Scientist: The target is a bacterial DUF192 domain-containing protein, with this sequence: MKIRTHLKSGMKLVDMKLCGTSLQVEVASTPAEKQKGLMFRQALPENQGMLFRFNKPQQVSFWMDNTAIPLDVGFFTGDGKLREVHSLKPFDLNSVSSKRKDIQYALEVNRGWFKHHCQ

The starting nanobody, numbered sequentially along its chain, is: QVQLVESGGGLVQAGGSLRLSCAASGRSVSLYHTAWFRQAPGKEREFVAAVLRSGETIYADSVKGRFTISRDNAKNTVFLQMNSLKPEDTAVYYCAAMNYGYWSQDDDDYQYWGQGTQVTVSS

Co-folded model of the target and the binder:
Amino acid sequence: MKIRTHLKSGMKLVDMKLCGTSLQVEVASTPAEKQKGLMFRQALPENQGMLFRFNKPQQVSFWMDNTAIPLDVGFFTGDGKLREVHSLKPFDLNSVSSKRKDIQYALEVNRGWFKHHCQ
Amino acid sequence: QVQLVESGGGLVQAGGSLRLSCAASGRSVSLYHTAWFRQAPGKEREFVAAVLRSGETIYADSVKGRFTISRDNAKNTVFLQMNSLKPEDTAVYYCAAMNYGYWSQDDDDYQYWGQGTQVTVSS
């Protein structure tokens, strides 16, 4: 994963290349940004996503609360390598926890994105 | 808004046990991921254990096998059973909660905190 940050008209977007495909991601680094996430959004453009950054390597969990978009989540170690991919079911209260304890980034994208681009 | 009150701390000899309680009020504890953190003098606050909304439990490596976190929704309380205590476990233990579409061990992601309870483990 390579990340370059730029700002456009008050929007915080980062260009990112993953599996040979370019993405634009919103970066959620502060607690407030992570807490907002993709909640209440109706859609996510095909090659856009949200990248969550954590302060240190750790186990993390994700689920869809108040989110209707079908999403997959990818978990990355601090070196930017994709280690795990999981599906999130809309309105599912069950969490999806990383199996690894050294995750530092998580990327939420439309369901099927990883399978389409990383296989 | 949920309010959290820890209890059950104290002085114990190495090898002993303590059970900490985190009583929640204002909201059901089942709505939150609840975690224990601890802070020893002069050290950064560190993650100990969590019980997620789903009921899944997660432990720091330093306490796995010795500590057990549990949640009792009827009592609106989260417990930390601490067995085989070591002097290195001496710290103020804090209960904290968060309620969002993710969970992490980063303490700044937690919105609600108790006052802390002191645990002292003597040699």

Colleague: All structures and binding effects here are computed predictions, not measurements.

Scientist: The first variant combines Y100R and D109G in CDR3. Y100 rests against the target's Q35 and hydrogen-bonds to it, while D109 forms a salt bridge with the target's K34. What happens?

Colleague: Affinity is expected to stay about the same, so the starting design remains the incumbent. R100 lies against the target's P31 and Q35, G109 only grazes P31, and the binder's G101 gains a backbone hydrogen bond to Q35. These gains may offset the lost salt bridge and tyrosine hydrogen bond.

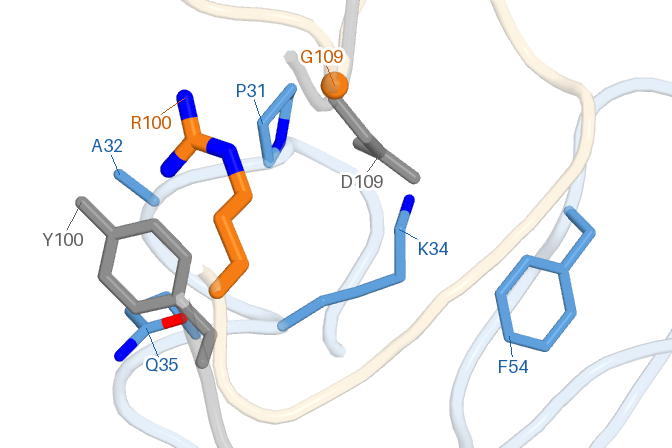
Y100R and D109G near target P31, K34 and Q35, with old side chains in gray, new ones in orange and target residues in blue. Each close-up shows one of several predicted models, with close polar atoms joined by dashes; the text counts only contacts that most of the models share.

Scientist: Next are I58L in CDR2 and W103I in CDR3. I58 contacts the target's Q59. W103 covers the target's Q59, V60, S61 and W63, and pairs backbone to backbone with S61.

Colleague: Together they are expected to reduce affinity sharply, and no reliable binding arrangement emerges. Isoleucine probably cannot cover the surface that tryptophan's broad ring does, though the two replacements cannot be judged separately.

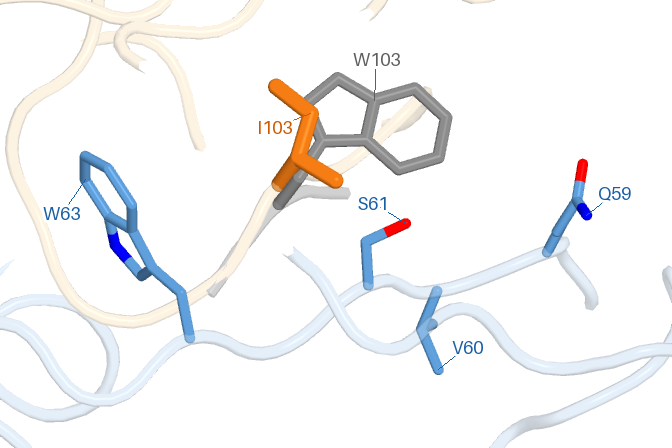
W103I beside target Q59, V60, S61 and W63.

Scientist: What about S54R? This CDR2 serine hydrogen-bonds to the target's S95.

Colleague: A large drop in affinity is expected, with the nanobody's placement left uncertain. A long, positive arginine may fit poorly where a short side chain reached S95.

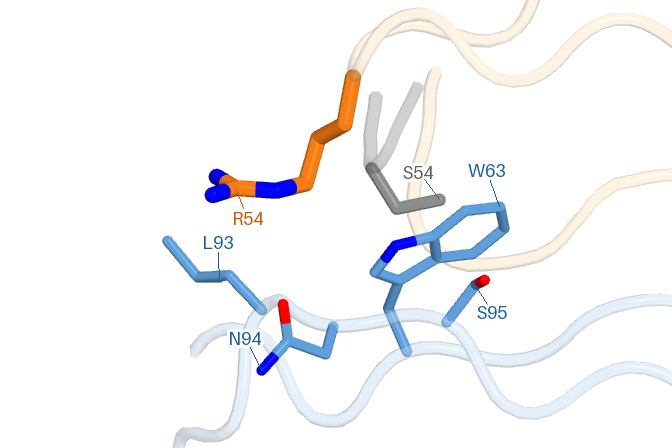
S54R with target W63, L93, N94 and S95.

Scientist: In CDR3, D108 sits against the target's P31 and hydrogen-bonds to its N55. How does D108H fare?

Colleague: It is expected to reduce affinity greatly, and the complex cannot be modelled with confidence. Histidine is bulkier and lacks the negative charge, and either difference could upset those contacts.

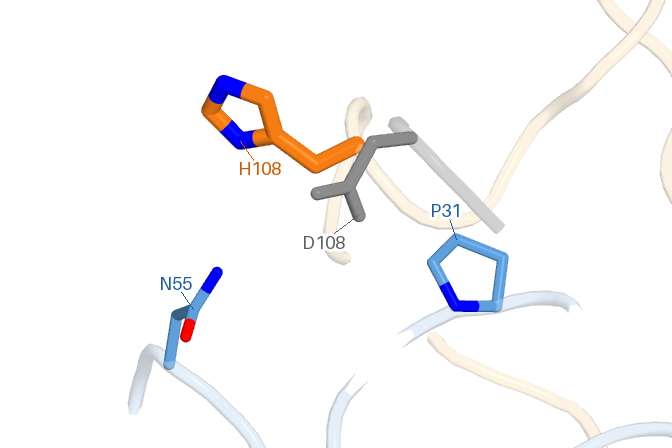
D108H near target P31 and N55.

Scientist: Then D106N, in the same loop. D106 leans on the target's N55, and hydrogen-bonds to that residue's backbone and to the target's Q58.

Colleague: Expected affinity falls steeply, with no dependable model of the complex. Asparagine is nearly the same size, but it is neutral and swaps an accepting oxygen for a hydrogen-bond donor. That suggests the site needs the carboxylate itself.

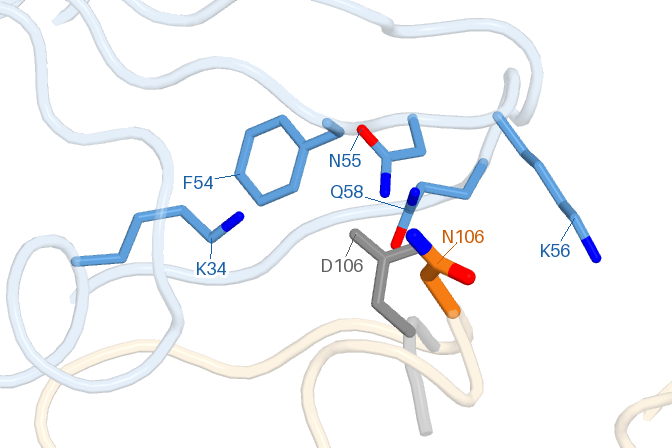
D106N among target K34, F54, N55, K56 and Q58.

Scientist: Now I58F with Y100N. I58 touches the target's Q59, and Y100 has its contact and hydrogen bond with the target's Q35.

Colleague: This pair is expected to enhance affinity greatly and becomes the incumbent. F58 reaches the target's S97 as well as Q59, and N100 still contacts Q35, without the hydrogen bond. The target's K56 also gains a backbone hydrogen bond from the binder's Q105 and a salt bridge with D106. The wider ring and a resettled CDR3 may both help, but neither replacement can be credited alone.

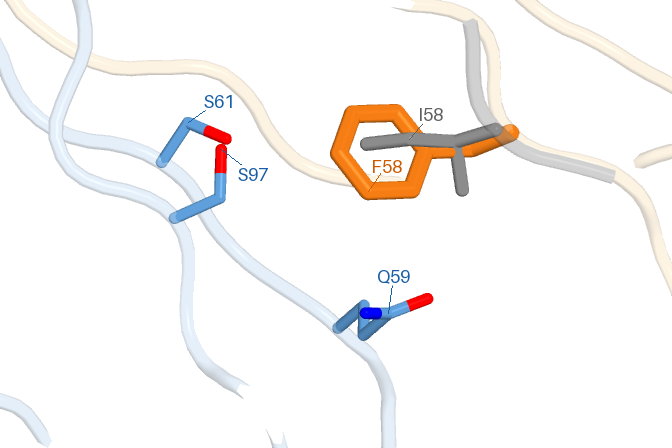
I58F beside target Q59, S61 and S97.

Scientist: On that incumbent, consider Q105S and D109L. Q105 lies along the target's Q58 and makes backbone hydrogen bonds to its K56 and Q58. D109 pairs with the target's K34.

Colleague: The variant is expected to reduce affinity severely and yields no trustworthy arrangement. Serine offers less surface, and leucine puts a nonpolar group beside a lysine's charge. The lost salt bridge may not be the whole explanation, since the earlier variant with G109 does without it.

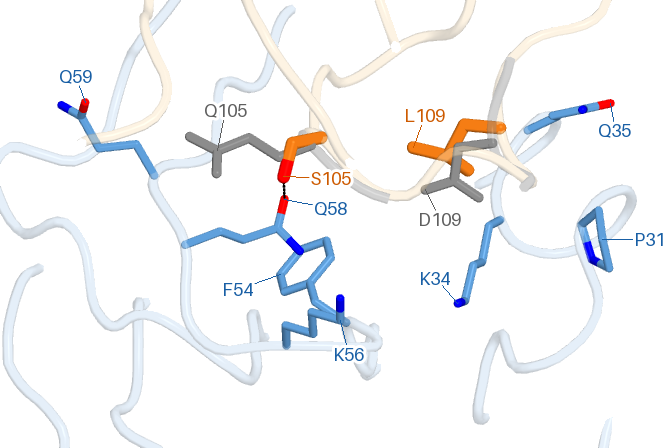
Q105S and D109L near target K34, K56 and Q58.

Scientist: And R53K with F58P, both in CDR2? R53 only brushes the target's W63 and D65, while F58 rests on its Q59 and S97.

Colleague: They are expected to reduce affinity. K53 just skims D65, P58 hardly reaches Q59, and the binder's Q105 and D106 lose their bonds to the target's K56. Proline removes the aromatic surface and constrains the backbone, a plausible cause, although R53K may contribute.

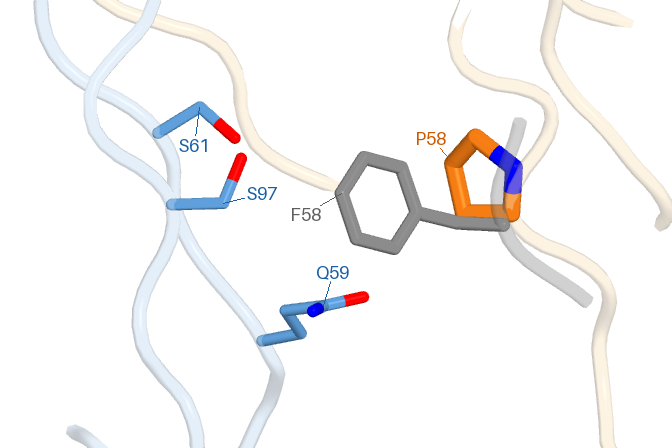
F58P with target Q59, S61 and S97.

Scientist: Another variant pairs F58S with D106S. F58 contacts the target's Q59 and S97. D106 touches the target's F54 and N55, hydrogen-bonds to the N55 backbone and Q58, and forms a salt bridge with K56.

Colleague: Much weaker affinity is expected, and the binding mode is unresolved. The serines supply neither a broad ring nor a negative charge. Given the D106N result, losing the carboxylate could be enough.

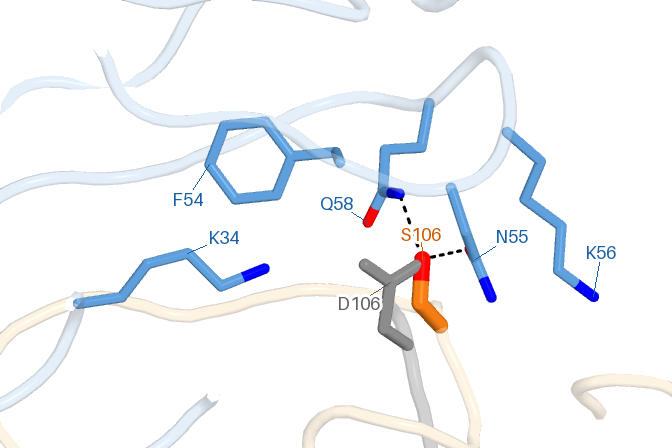
D106S among target K34, F54, N55, K56 and Q58.

Scientist: Take S54D, E56V, G101D and Y102F together. S54 now barely meets the target's W63 and S95, and E56 hydrogen-bonds to its S95 and S97. In CDR3, G101 pairs with the backbone of target W63, and Y102 nestles against target K34, F54 and F62.

Colleague: The set is expected to enhance affinity, making it the new incumbent. D54 contacts W63 and hydrogen-bonds to both the side chain and backbone of S95, perhaps compensating for V56, which only grazes S95. D101 keeps the backbone pairing and adds a hydrogen bond to the target's N66, though it sits near the like charge of target D65. F102 keeps the tyrosine's contacts. The binder's R53 settles against W63, while its Q105 loses the bond to target K56. The new hydrogen bonds may explain the gain, but the replacements act as a group.

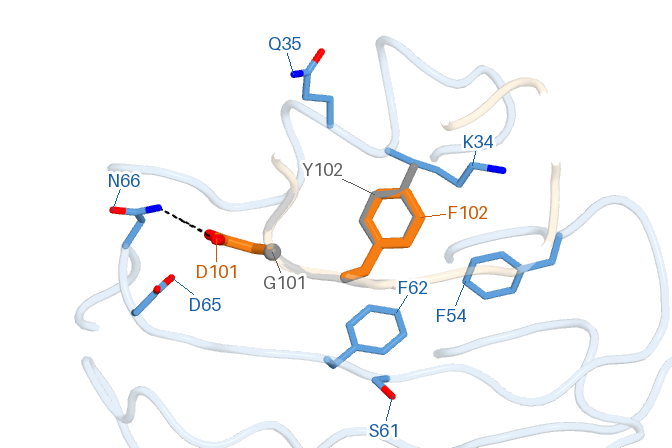
Y102F and G101D near target K34, F54, F62, D65 and N66.

Scientist: What of F58L, F102Y, D106G and D109Q? F58 touches the target's Q59, and F102 its K34, F54 and F62. Both aspartates now form salt bridges with K34, and D106 still holds the target's N55 and Q58.

Colleague: These are expected to reduce affinity heavily, leaving no credible model of the complex. Removing both charges facing K34, along with the D106 side chain's hydrogen bonds, is a likely reason. Tyrosine at 102 is a weaker suspect, since earlier incumbents carry it.

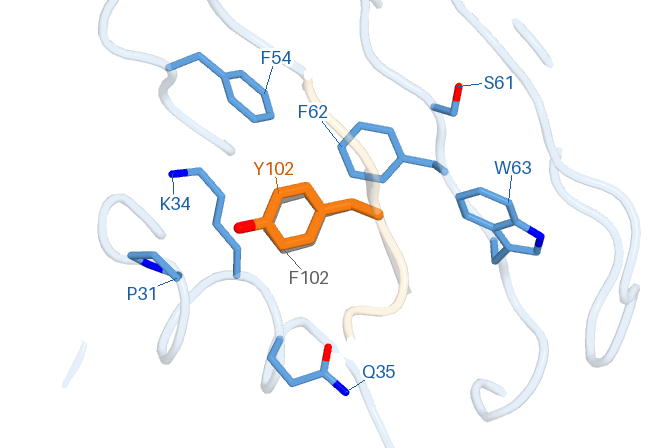
F102Y beside target K34, F54 and F62.

Scientist: And D106A alone, at the aspartate that engages the target's K34, N55 and Q58?

Colleague: A major loss of affinity is expected, and the nanobody again cannot be placed reliably. A methyl group makes neither salt bridges nor hydrogen bonds. Asparagine, serine and glycine also appear only in much poorer variants, which points to aspartate as an anchor.

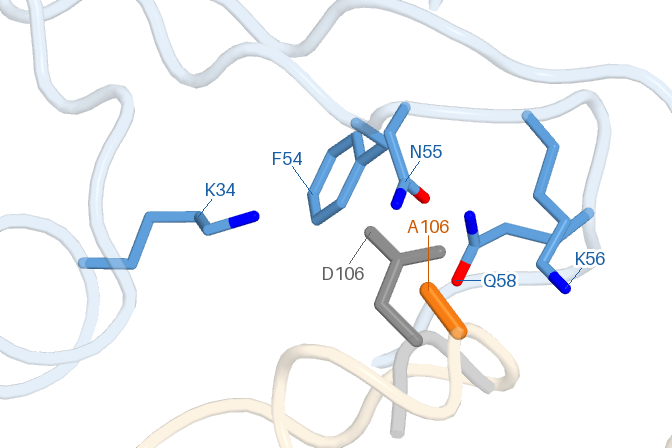
D106A with target K34, N55 and Q58.

Scientist: How about D108N? D108 still contacts the target's P31 and hydrogen-bonds to its N55.

Colleague: It is expected to reduce affinity. N108 makes only glancing contact with either residue, although the binder's D101 gains a hydrogen bond to the backbone of target N66. Both neutral amide and histidine do worse than aspartate here, so the carboxylate seems to matter beyond its size.

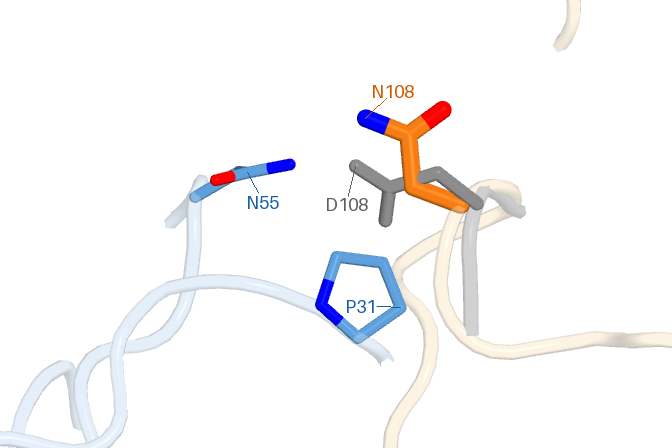
D108N near target P31 and N55.

Scientist: Then D101G. D101 pairs with the backbone of target W63, hydrogen-bonds to target N66 and lies near target D65.

Colleague: Restoring glycine is expected to reduce affinity substantially. The backbone pairing survives, but the N66 bond goes and neighboring residues shift. The binder's N100 trades target Q35 for a hydrogen bond to D65, and F102 picks up Q35. D106 loses its salt bridge to target K34, and D108 leaves target P31. A side chain at 101 may steady the loop in this design, though the contacts don't explain so large a drop when earlier incumbents manage with glycine.

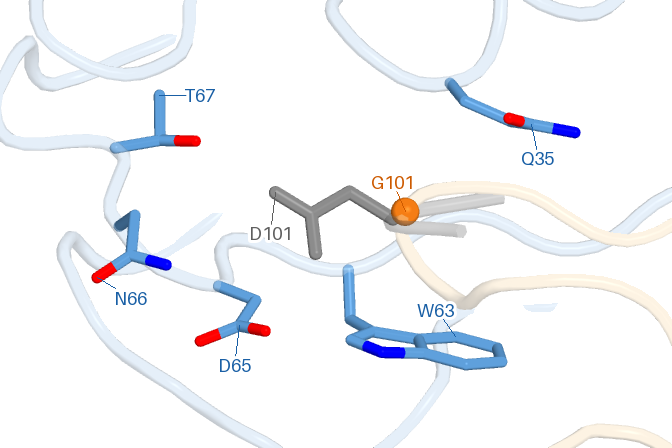
D101G beside target W63, D65 and N66.

Scientist: What does D101K do at that same spot, by the target's W63, D65 and N66?

Colleague: Lysine is expected to enhance affinity, and this variant becomes the incumbent. The binder's K101 makes backbone hydrogen bonds with target K34, Q35 and W63, runs along G37, M39, W63, M64 and T67, and forms a salt bridge with target E108. The binder's N100 adds contact with K34 and a backbone hydrogen bond to W63, and D54 sits closer against target S95. Lysine's long chain probably fills space that aspartate cannot, while placing a positive charge by an acid. That appears to outweigh the lost contacts of binder H33 with W63, W103 with Q59 and D106 with K34.

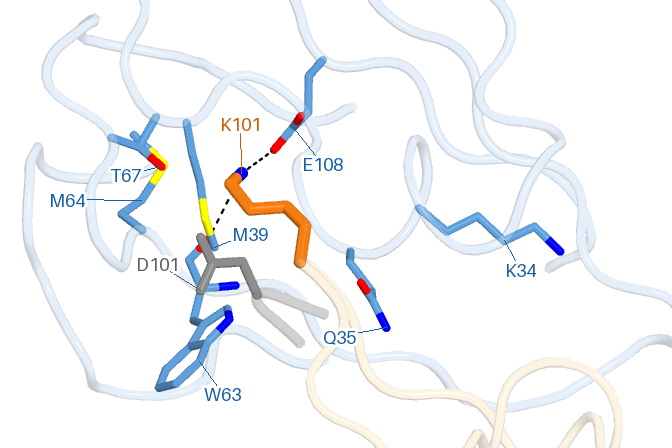
D101K among target K34, Q35, M39, W63, M64, T67 and E108.

Scientist: Which design is best overall?

Colleague: That last one, carrying S54D, E56V, I58F, Y100N, G101K and Y102F. Its interface is confidently modelled, and its expected affinity is far above the start's. Its sequence is: QVQLVESGGGLVQAGGSLRLSCAASGRSVSLYHTAWFRQAPGKEREFVAAVLRDGVTFYADSVKGRFTISRDNAKNTVFLQMNSLKPEDTAVYYCAAMNNKFWSQDDDDYQYWGQGTQVTVSS

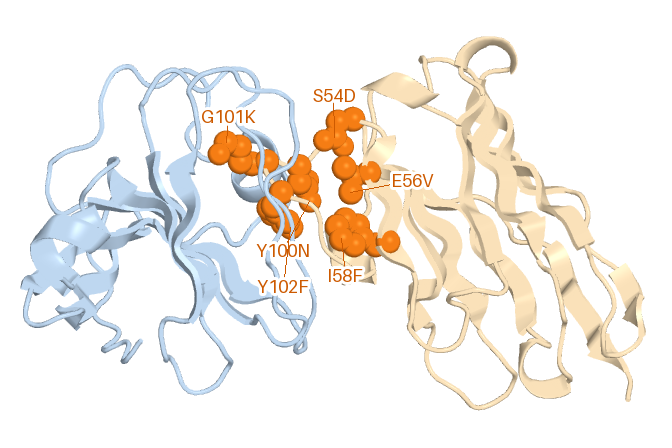
The final complex, with the target in pale blue, the binder in pale orange and side chains that differ from the start as orange spheres.

Scientist: So what does this target want from a binder?

Colleague: The predictions favor an interface carried mainly by CDR3. Lysine at 101 reaches the target's E108, an aromatic ring at 102 meets its F52, F54 and F62, and W103 lies along its V60 and S61. Aspartates at 106 and 108 hold the target's N55, with D106 also bonding to Q58. Q105 beside target Q58 and D109 opposite target K34 look worth keeping, on weaker evidence.

In CDR2, the predictions favor a short hydrogen-bonding side chain at 54 for the target's S95, and phenylalanine at 58 against its Q59, though those gains come from combined replacements. They argue against arginine at 54, removing the carboxylate at 106 or 108, and returning to glycine at 101. Shrinking the rings at 58 or 103 also looks risky, but occurs only alongside other changes.